Design review of a minibinder against a TIGR02453 family protein

This site, on a TIGR02453 family protein from Actinomycetes, posed a mixed chemical problem. It consisted mostly of loops, with aromatic rings set among lysines, arginines and acidic residues, so a binder had to cover nonpolar surface without stranding the nearby charges. All structures and binding effects described here were inferred by computation, and none was measured.

Target sequence: MTRFTGIPRAAFEFYDSLVAENSKTWWTSHKEQYDGLVVAPLAALLSELEGEFGSAKIFRPYRDVRFAKDKTPYKEYQGAFIGAEDGMGWYVQVGRSGLMLAGGWYSPEGKQIQRYRDAVDSAVGGELEKALGVATKAGLVVGGDIMKTRPRGIPEDHPRLELLRHRTLSVSREYGTPAWVSTRGALTRIRTQWRAMTPLLDWLVDHVGPADDGIPPEPD

Starting binder, 63 residues: KKLSKEDESAIKFYGEYEGFSDIDYSPENVKEMLKYLEKNKSDEDDRKMRRRIIKILKKFLKQ

The starting binder laid helix 1 against target Phe59, Phe81 and Tyr106, and ran the following loop along the target segment from Arg60 to Asp70. Helix 2 covered target Phe67, while helix 3 reached target Lys57, Asp86 and the C-terminal tail. Each variant was made from, and compared with, the incumbent, the best binder up to that point.

1. Against the target, the p.Phe13Val variant was predicted to perform far worse than the incumbent. In helix 1, binder Phe13 had nestled against target Phe81, Gly87, Tyr106 and Ser107. With valine, the binder could not be placed reliably, so no new contacts could be read. A short, branched side chain probably could not fill the space the ring had occupied.

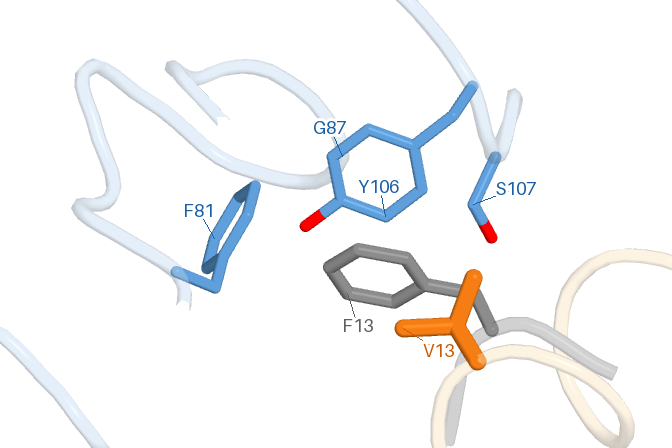
Binder p.Phe13Val beside target Phe81, Gly87, Tyr106 and Ser107, with the old side chain gray, the new one orange and target residues blue. In every panel, a dashed line is a polar contact in that particular model; only those that persist from model to model count as bonds in the text.

2. The binder was modified through p.Tyr17Phe, and its predicted affinity rose. This helix 1 ring still lay against target Lys57 and Phe59, and a backbone hydrogen bond to target Arg60 appeared, although binder Arg47 lost its salt bridge to target Glu218. Shedding a hydroxyl with no evident target partner may have let the ring settle more comfortably. The mutation was carried forward.

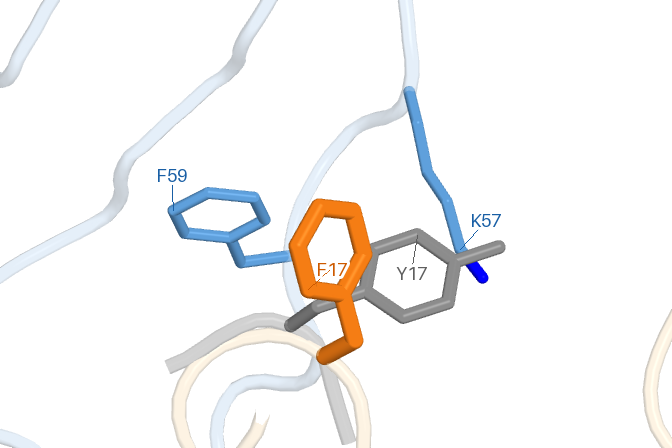
Binder p.Tyr17Phe beside target Lys57 and Phe59.

3. The p.Asp46Glu mutation merited a look because it improved modelled binding. In helix 3, aspartate had only grazed target Lys57, whereas glutamate formed salt bridges with target Lys57 and Arg60. The extra methylene plausibly supplied the reach. Elsewhere, binder Ala10 and Tyr14 gained contact with target Ser107, while backbone-mediated hydrogen bonds to target Lys75 and Ala211 were lost. This variant became the incumbent.

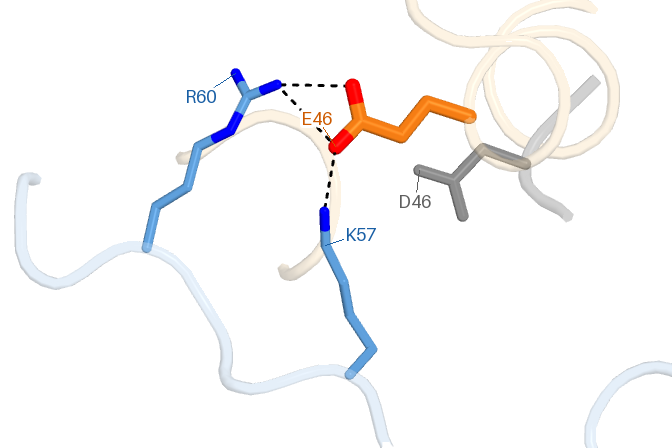
Binder p.Asp46Glu with target Lys57 and Arg60.

4. For p.Glu16Asp + p.Glu18Gln + p.Tyr36Phe, the predicted call was greatly reduced binding. Shortening binder residue 16, in helix 1, cost its salt bridge with target Lys75 and hydrogen bond to target Tyr77, though a backbone bond to that lysine appeared. Binder Gln18, in the loop, gained a hydrogen bond to target Arg60, and binder residue 36 remained peripheral. Lost reach at position 16 was a plausible cause, but no mutation was isolated.

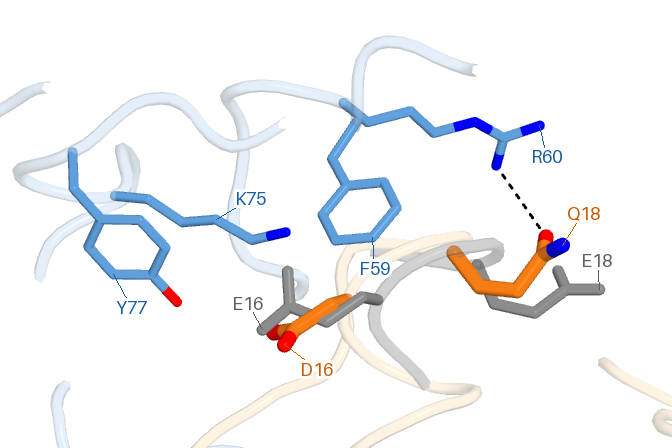
Binder p.Glu16Asp + p.Glu18Gln with target Phe59, Arg60, Lys75 and Tyr77.

5. The p.Glu16Ala variant was expected to perform worse against the target than the incumbent. Alanine still touched target Phe59 and made a backbone hydrogen bond to target Lys75, but gave up the salt bridge to that lysine and the hydrogen bond to target Tyr77. Aspartate had lost the same interactions, which suggested that the site preferred a carboxylate held at glutamate's length.

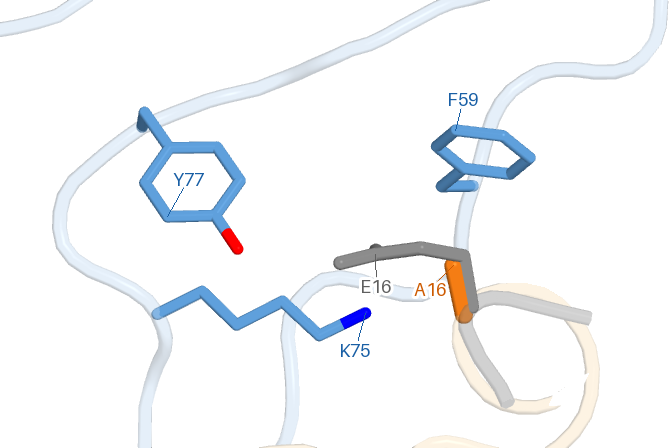
Binder p.Glu16Ala beside target Phe59, Lys75 and Tyr77.

6. With p.Arg51Lys as the modification, computed affinity held steady. The helix 3 arginine had no lasting contact with the target, while lysine leaned on target Ile215 and paired with target Glu218. Binder Ser9 meanwhile lost contact with target Pro108. An ion pair on a possibly mobile tail may have been worth little, and the incumbent stayed.

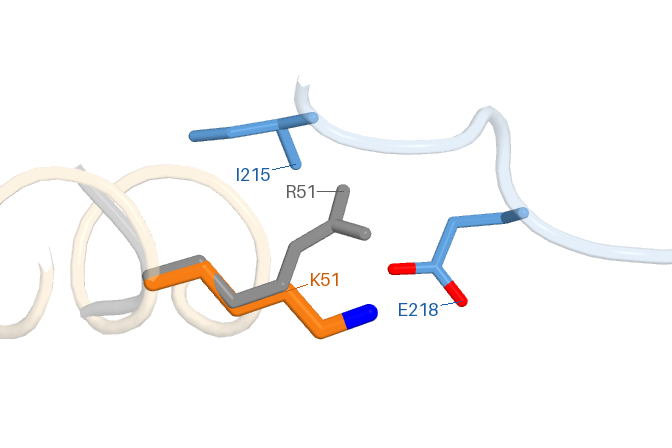
Binder p.Arg51Lys with target Ile215 and Glu218.

7. The p.Ser9Leu mutation merited a look because it did not move predicted binding. In helix 1, serine had rested on target Pro108, and leucine extended that contact to target Asp145 and Arg167. Binder Lys5 gained a salt bridge with target Asp145, but some contacts with target Ser107 and Asp86 disappeared. Gains and losses may have cancelled, and the variant was not adopted.

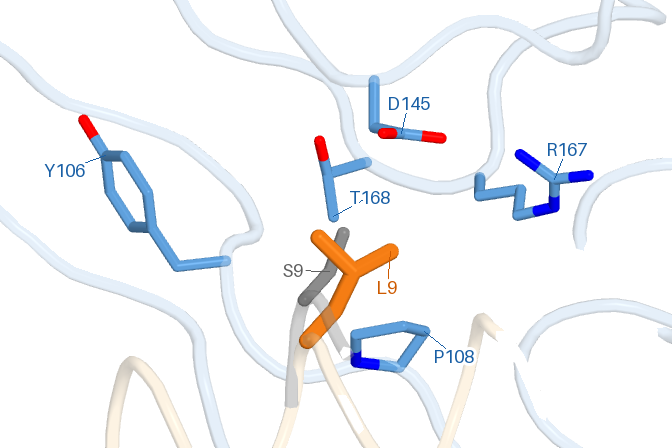
Binder p.Ser9Leu among target Tyr106, Pro108, Asp145, Arg167 and Thr168.

8. For p.Tyr36His, the prediction was essentially unchanged binding. Either ring, projecting from helix 2, only brushed target Arg66, consistent with a position at the rim of the interface. Binder Asp45 replaced Glu46 in a salt bridge to target Lys57, and binder Glu6 lost its bridge to target Arg167, without evident net effect. The incumbent was retained.

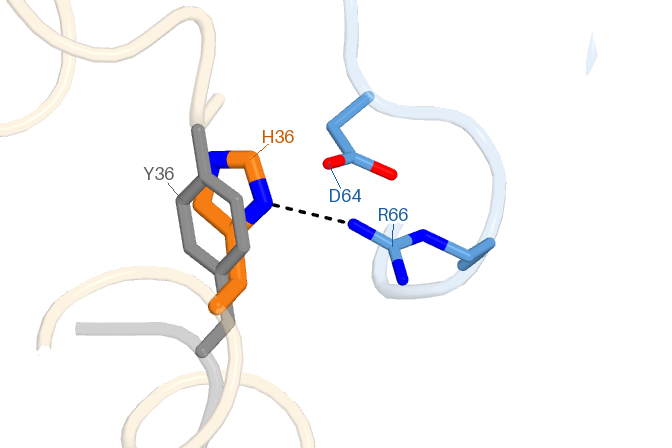
Binder p.Tyr36His with target Asp64 and Arg66.

9. Against the target, p.Lys5Asp + p.Ser9Asn + p.Ile23Val was predicted to perform worse than the incumbent. In helix 1, binder Asp5 added a salt bridge to target Arg167, and binder Asn9 a hydrogen bond to target Asp145. Binder loop residue 23 stayed marginal. However, binder Glu6 lost its hold on that same arginine, so the new acid may merely have displaced an existing partner. The decline could not be assigned to any one mutation.

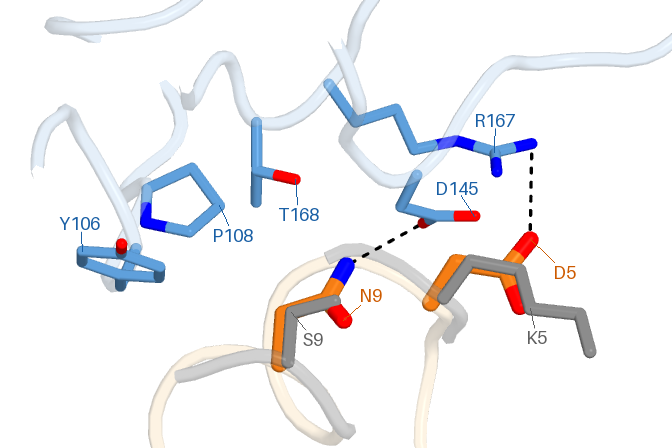
Binder p.Lys5Asp + p.Ser9Asn with target Pro108, Asp145, Arg167 and Thr168.

10. The binder was altered through p.Asn29Phe, and its modelled affinity fell. The helix 2 asparagine had sat against target Phe67, whereas the new ring hardly met it. The binder's loop also suffered, as Ser21 lost its hydrogen bond to target Arg63 and Asp22 its packing against target Lys69. The larger side chain may have disturbed the loop's seating.

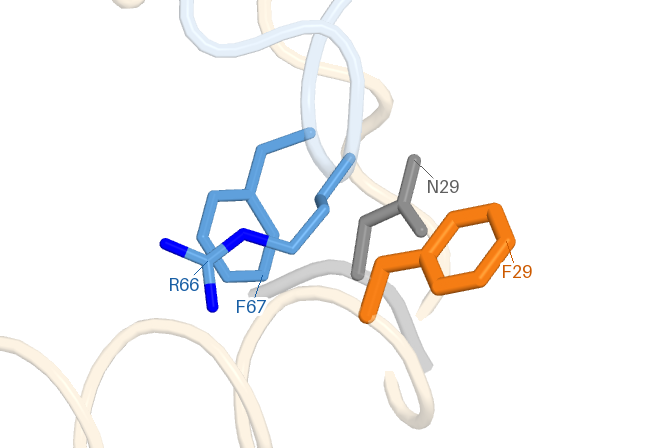
Binder p.Asn29Phe beside target Arg66 and Phe67.

11. The combination p.Ser9Leu + p.Gly19Asn + p.Arg51Lys merited a look because it improved predicted binding. In the binder's loop, Asn19 kept glycine's backbone hydrogen bond with target Asp64 and added packing against target Tyr62 and Arg63. Binder Leu9 again spanned target Pro108, Asp145 and Arg167, while binder Lys51 found no stable partner. Binder Lys5 and Asp43 gained salt bridges to target Asp145 and Lys57, respectively. Since the leucine and lysine mutations had each been neutral alone, asparagine was a plausible contributor, but it was never tested singly and a joint effect remained possible. All three were carried forward.

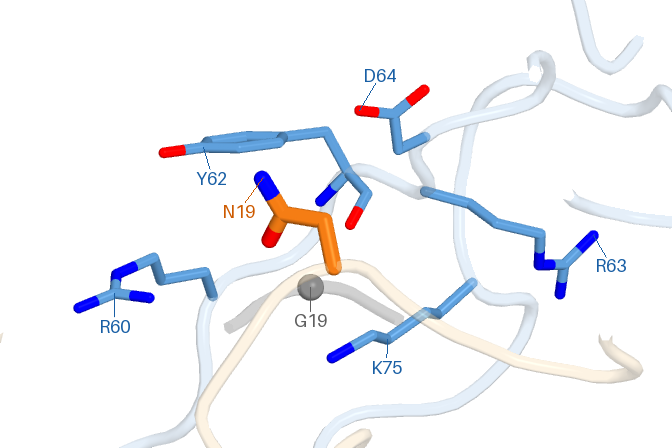
Binder p.Gly19Asn among target Arg60, Tyr62, Arg63, Asp64 and Lys75.

12. For p.Ala10Thr + p.Asp43Glu + p.Arg47Lys, the computed call was no real change in binding. In helix 1, binder Thr10 hydrogen-bonded to target Ser107, which alanine had only skimmed, and touched target Glu109. Lengthening binder loop residue 43 lost its salt bridges with target Lys57 and Arg60, and binder residue 47 stayed disengaged. These effects may have offset each other, and the incumbent remained.

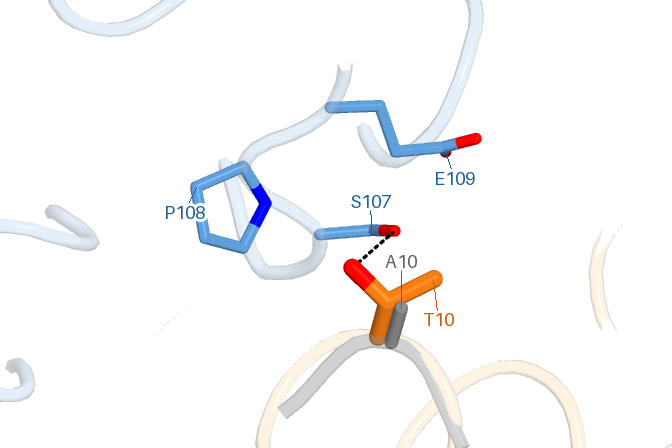
Binder p.Ala10Thr with target Ser107, Pro108 and Glu109.

13. The p.Ser21Val variant was predicted to perform far worse against the target than the incumbent. The loop serine had hydrogen-bonded to target Arg63, and valine could only rest against it. Binder Asp22 gained a salt bridge with that arginine, but lost its packing against target Lys69 and came close to the like charge of target Asp70. The loop probably depended on a small polar residue here for its fit.

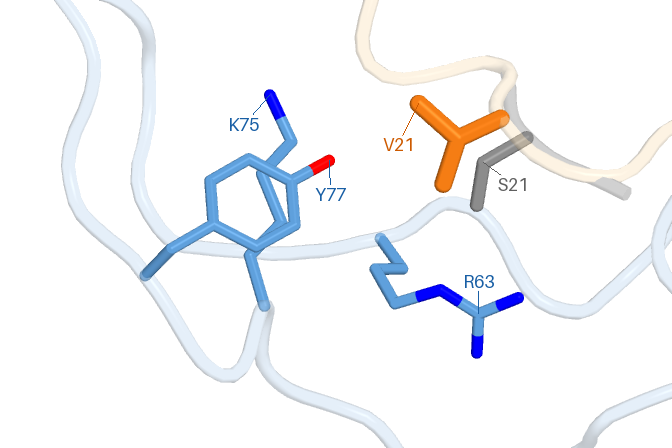
Binder p.Ser21Val beside target Arg63, Lys75 and Tyr77.

14. The binder was modified through p.Phe13Ile + p.Glu16Ser + p.Asp45Gly, and its expected affinity fell sharply. No dependable bound arrangement emerged. The mutations removed the ring beside target Phe81 and Tyr106, the carboxylate serving target Lys75 and Tyr77, and a helix 3 aspartate without a regular target partner. The result agreed with the earlier losses at binder positions 13 and 16, though glycine might also have loosened helix 3.

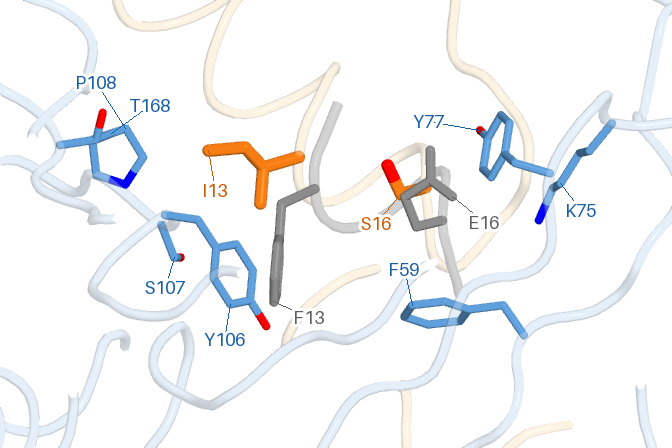
Binder p.Phe13Ile + p.Glu16Ser with target Phe59, Lys75, Tyr77, Tyr106 and Ser107.

15. The combination p.Leu9Gln + p.Asp24His + p.Asp45Val merited a look because it severely impaired modelled binding. Binder Gln9 traded target Arg167 for Thr168, and binder Lys5 lost its salt bridge with target Asp145. In the loop, binder His24 kept the backbone bond to target Phe67 but no longer lay against target Lys69. Binder residue 45 remained unengaged. These modest contact changes did not explain so large a loss.

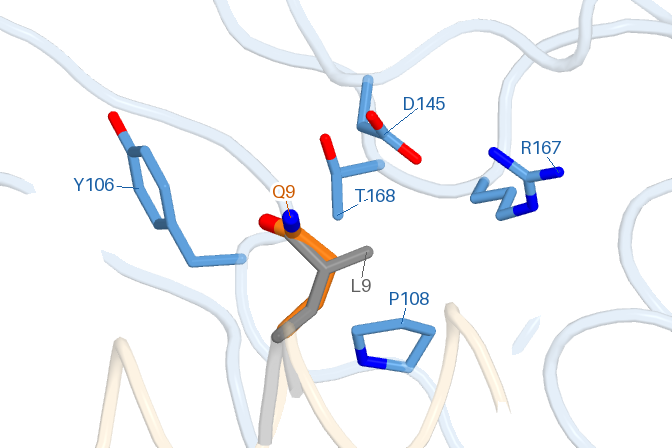
Binder p.Leu9Gln among target Tyr106, Pro108, Asp145, Arg167 and Thr168.

16. For p.Ser21Glu, the predicted call was reduced binding. Glutamate replaced serine's hydrogen bond to target Arg63 with packing and a salt bridge, and added a hydrogen bond to target Tyr77. The richer contacts did not account for the decline. Taken with the valine result, it suggested that this loop position disliked extra bulk and that polarity only partly compensated.

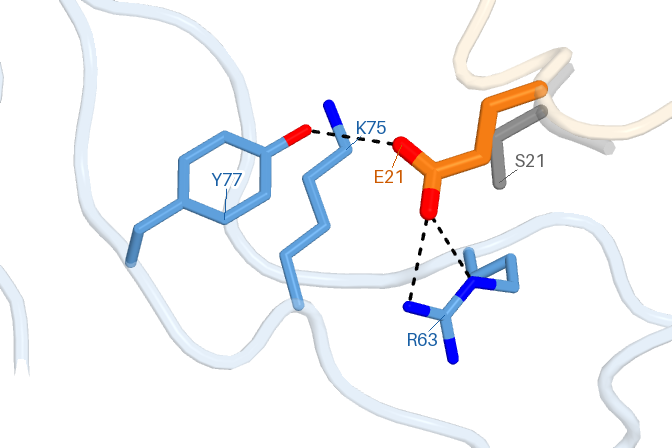
Binder p.Ser21Glu beside target Arg63, Lys75 and Tyr77.

The best design overall was variant 11, carrying p.Ser9Leu + p.Tyr17Phe + p.Gly19Asn + p.Asp46Glu + p.Arg51Lys relative to the start. It was predicted to bind far better than the starting binder, and its interface was modelled with confidence.

Final sequence: KKLSKEDELAIKFYGEFENFSDIDYSPENVKEMLKYLEKNKSDEDERKMRKRIIKILKKFLKQ

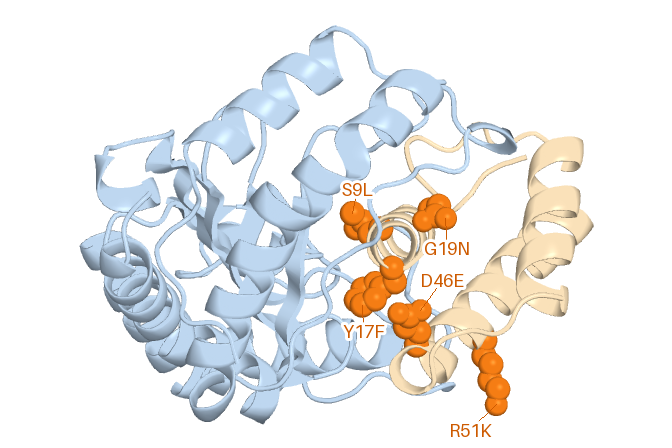
The whole final complex, with the target pale blue, the binder pale orange and side chains that differ from the start as orange spheres.

The predictions favored a binder anchored by helix 1, with Phe13 against target Phe81 and Tyr106, Glu16 reaching target Lys75 and Tyr77, and Phe17 against target Lys57 and Phe59. They favored a following loop whose backbone paired with target Asp64, Phe67 and Lys69, with a small hydroxyl side chain at binder position 21 for target Arg63. Binder Phe20, Asn29, Glu32 and Met33 surrounded target Phe67, and glutamate suited binder position 46, near target Lys57, better than aspartate. Binder Asn19, Leu9 and Lys51 were favored as a set, while position 36 tolerated histidine.

The changes the predictions disfavored were branched aliphatic residues at binder position 13, shorter side chains at 16, valine or glutamate at 21, and a bulky ring at 29. Additional salt bridges alone were no assurance of stronger predicted binding, especially when existing contacts were lost in exchange.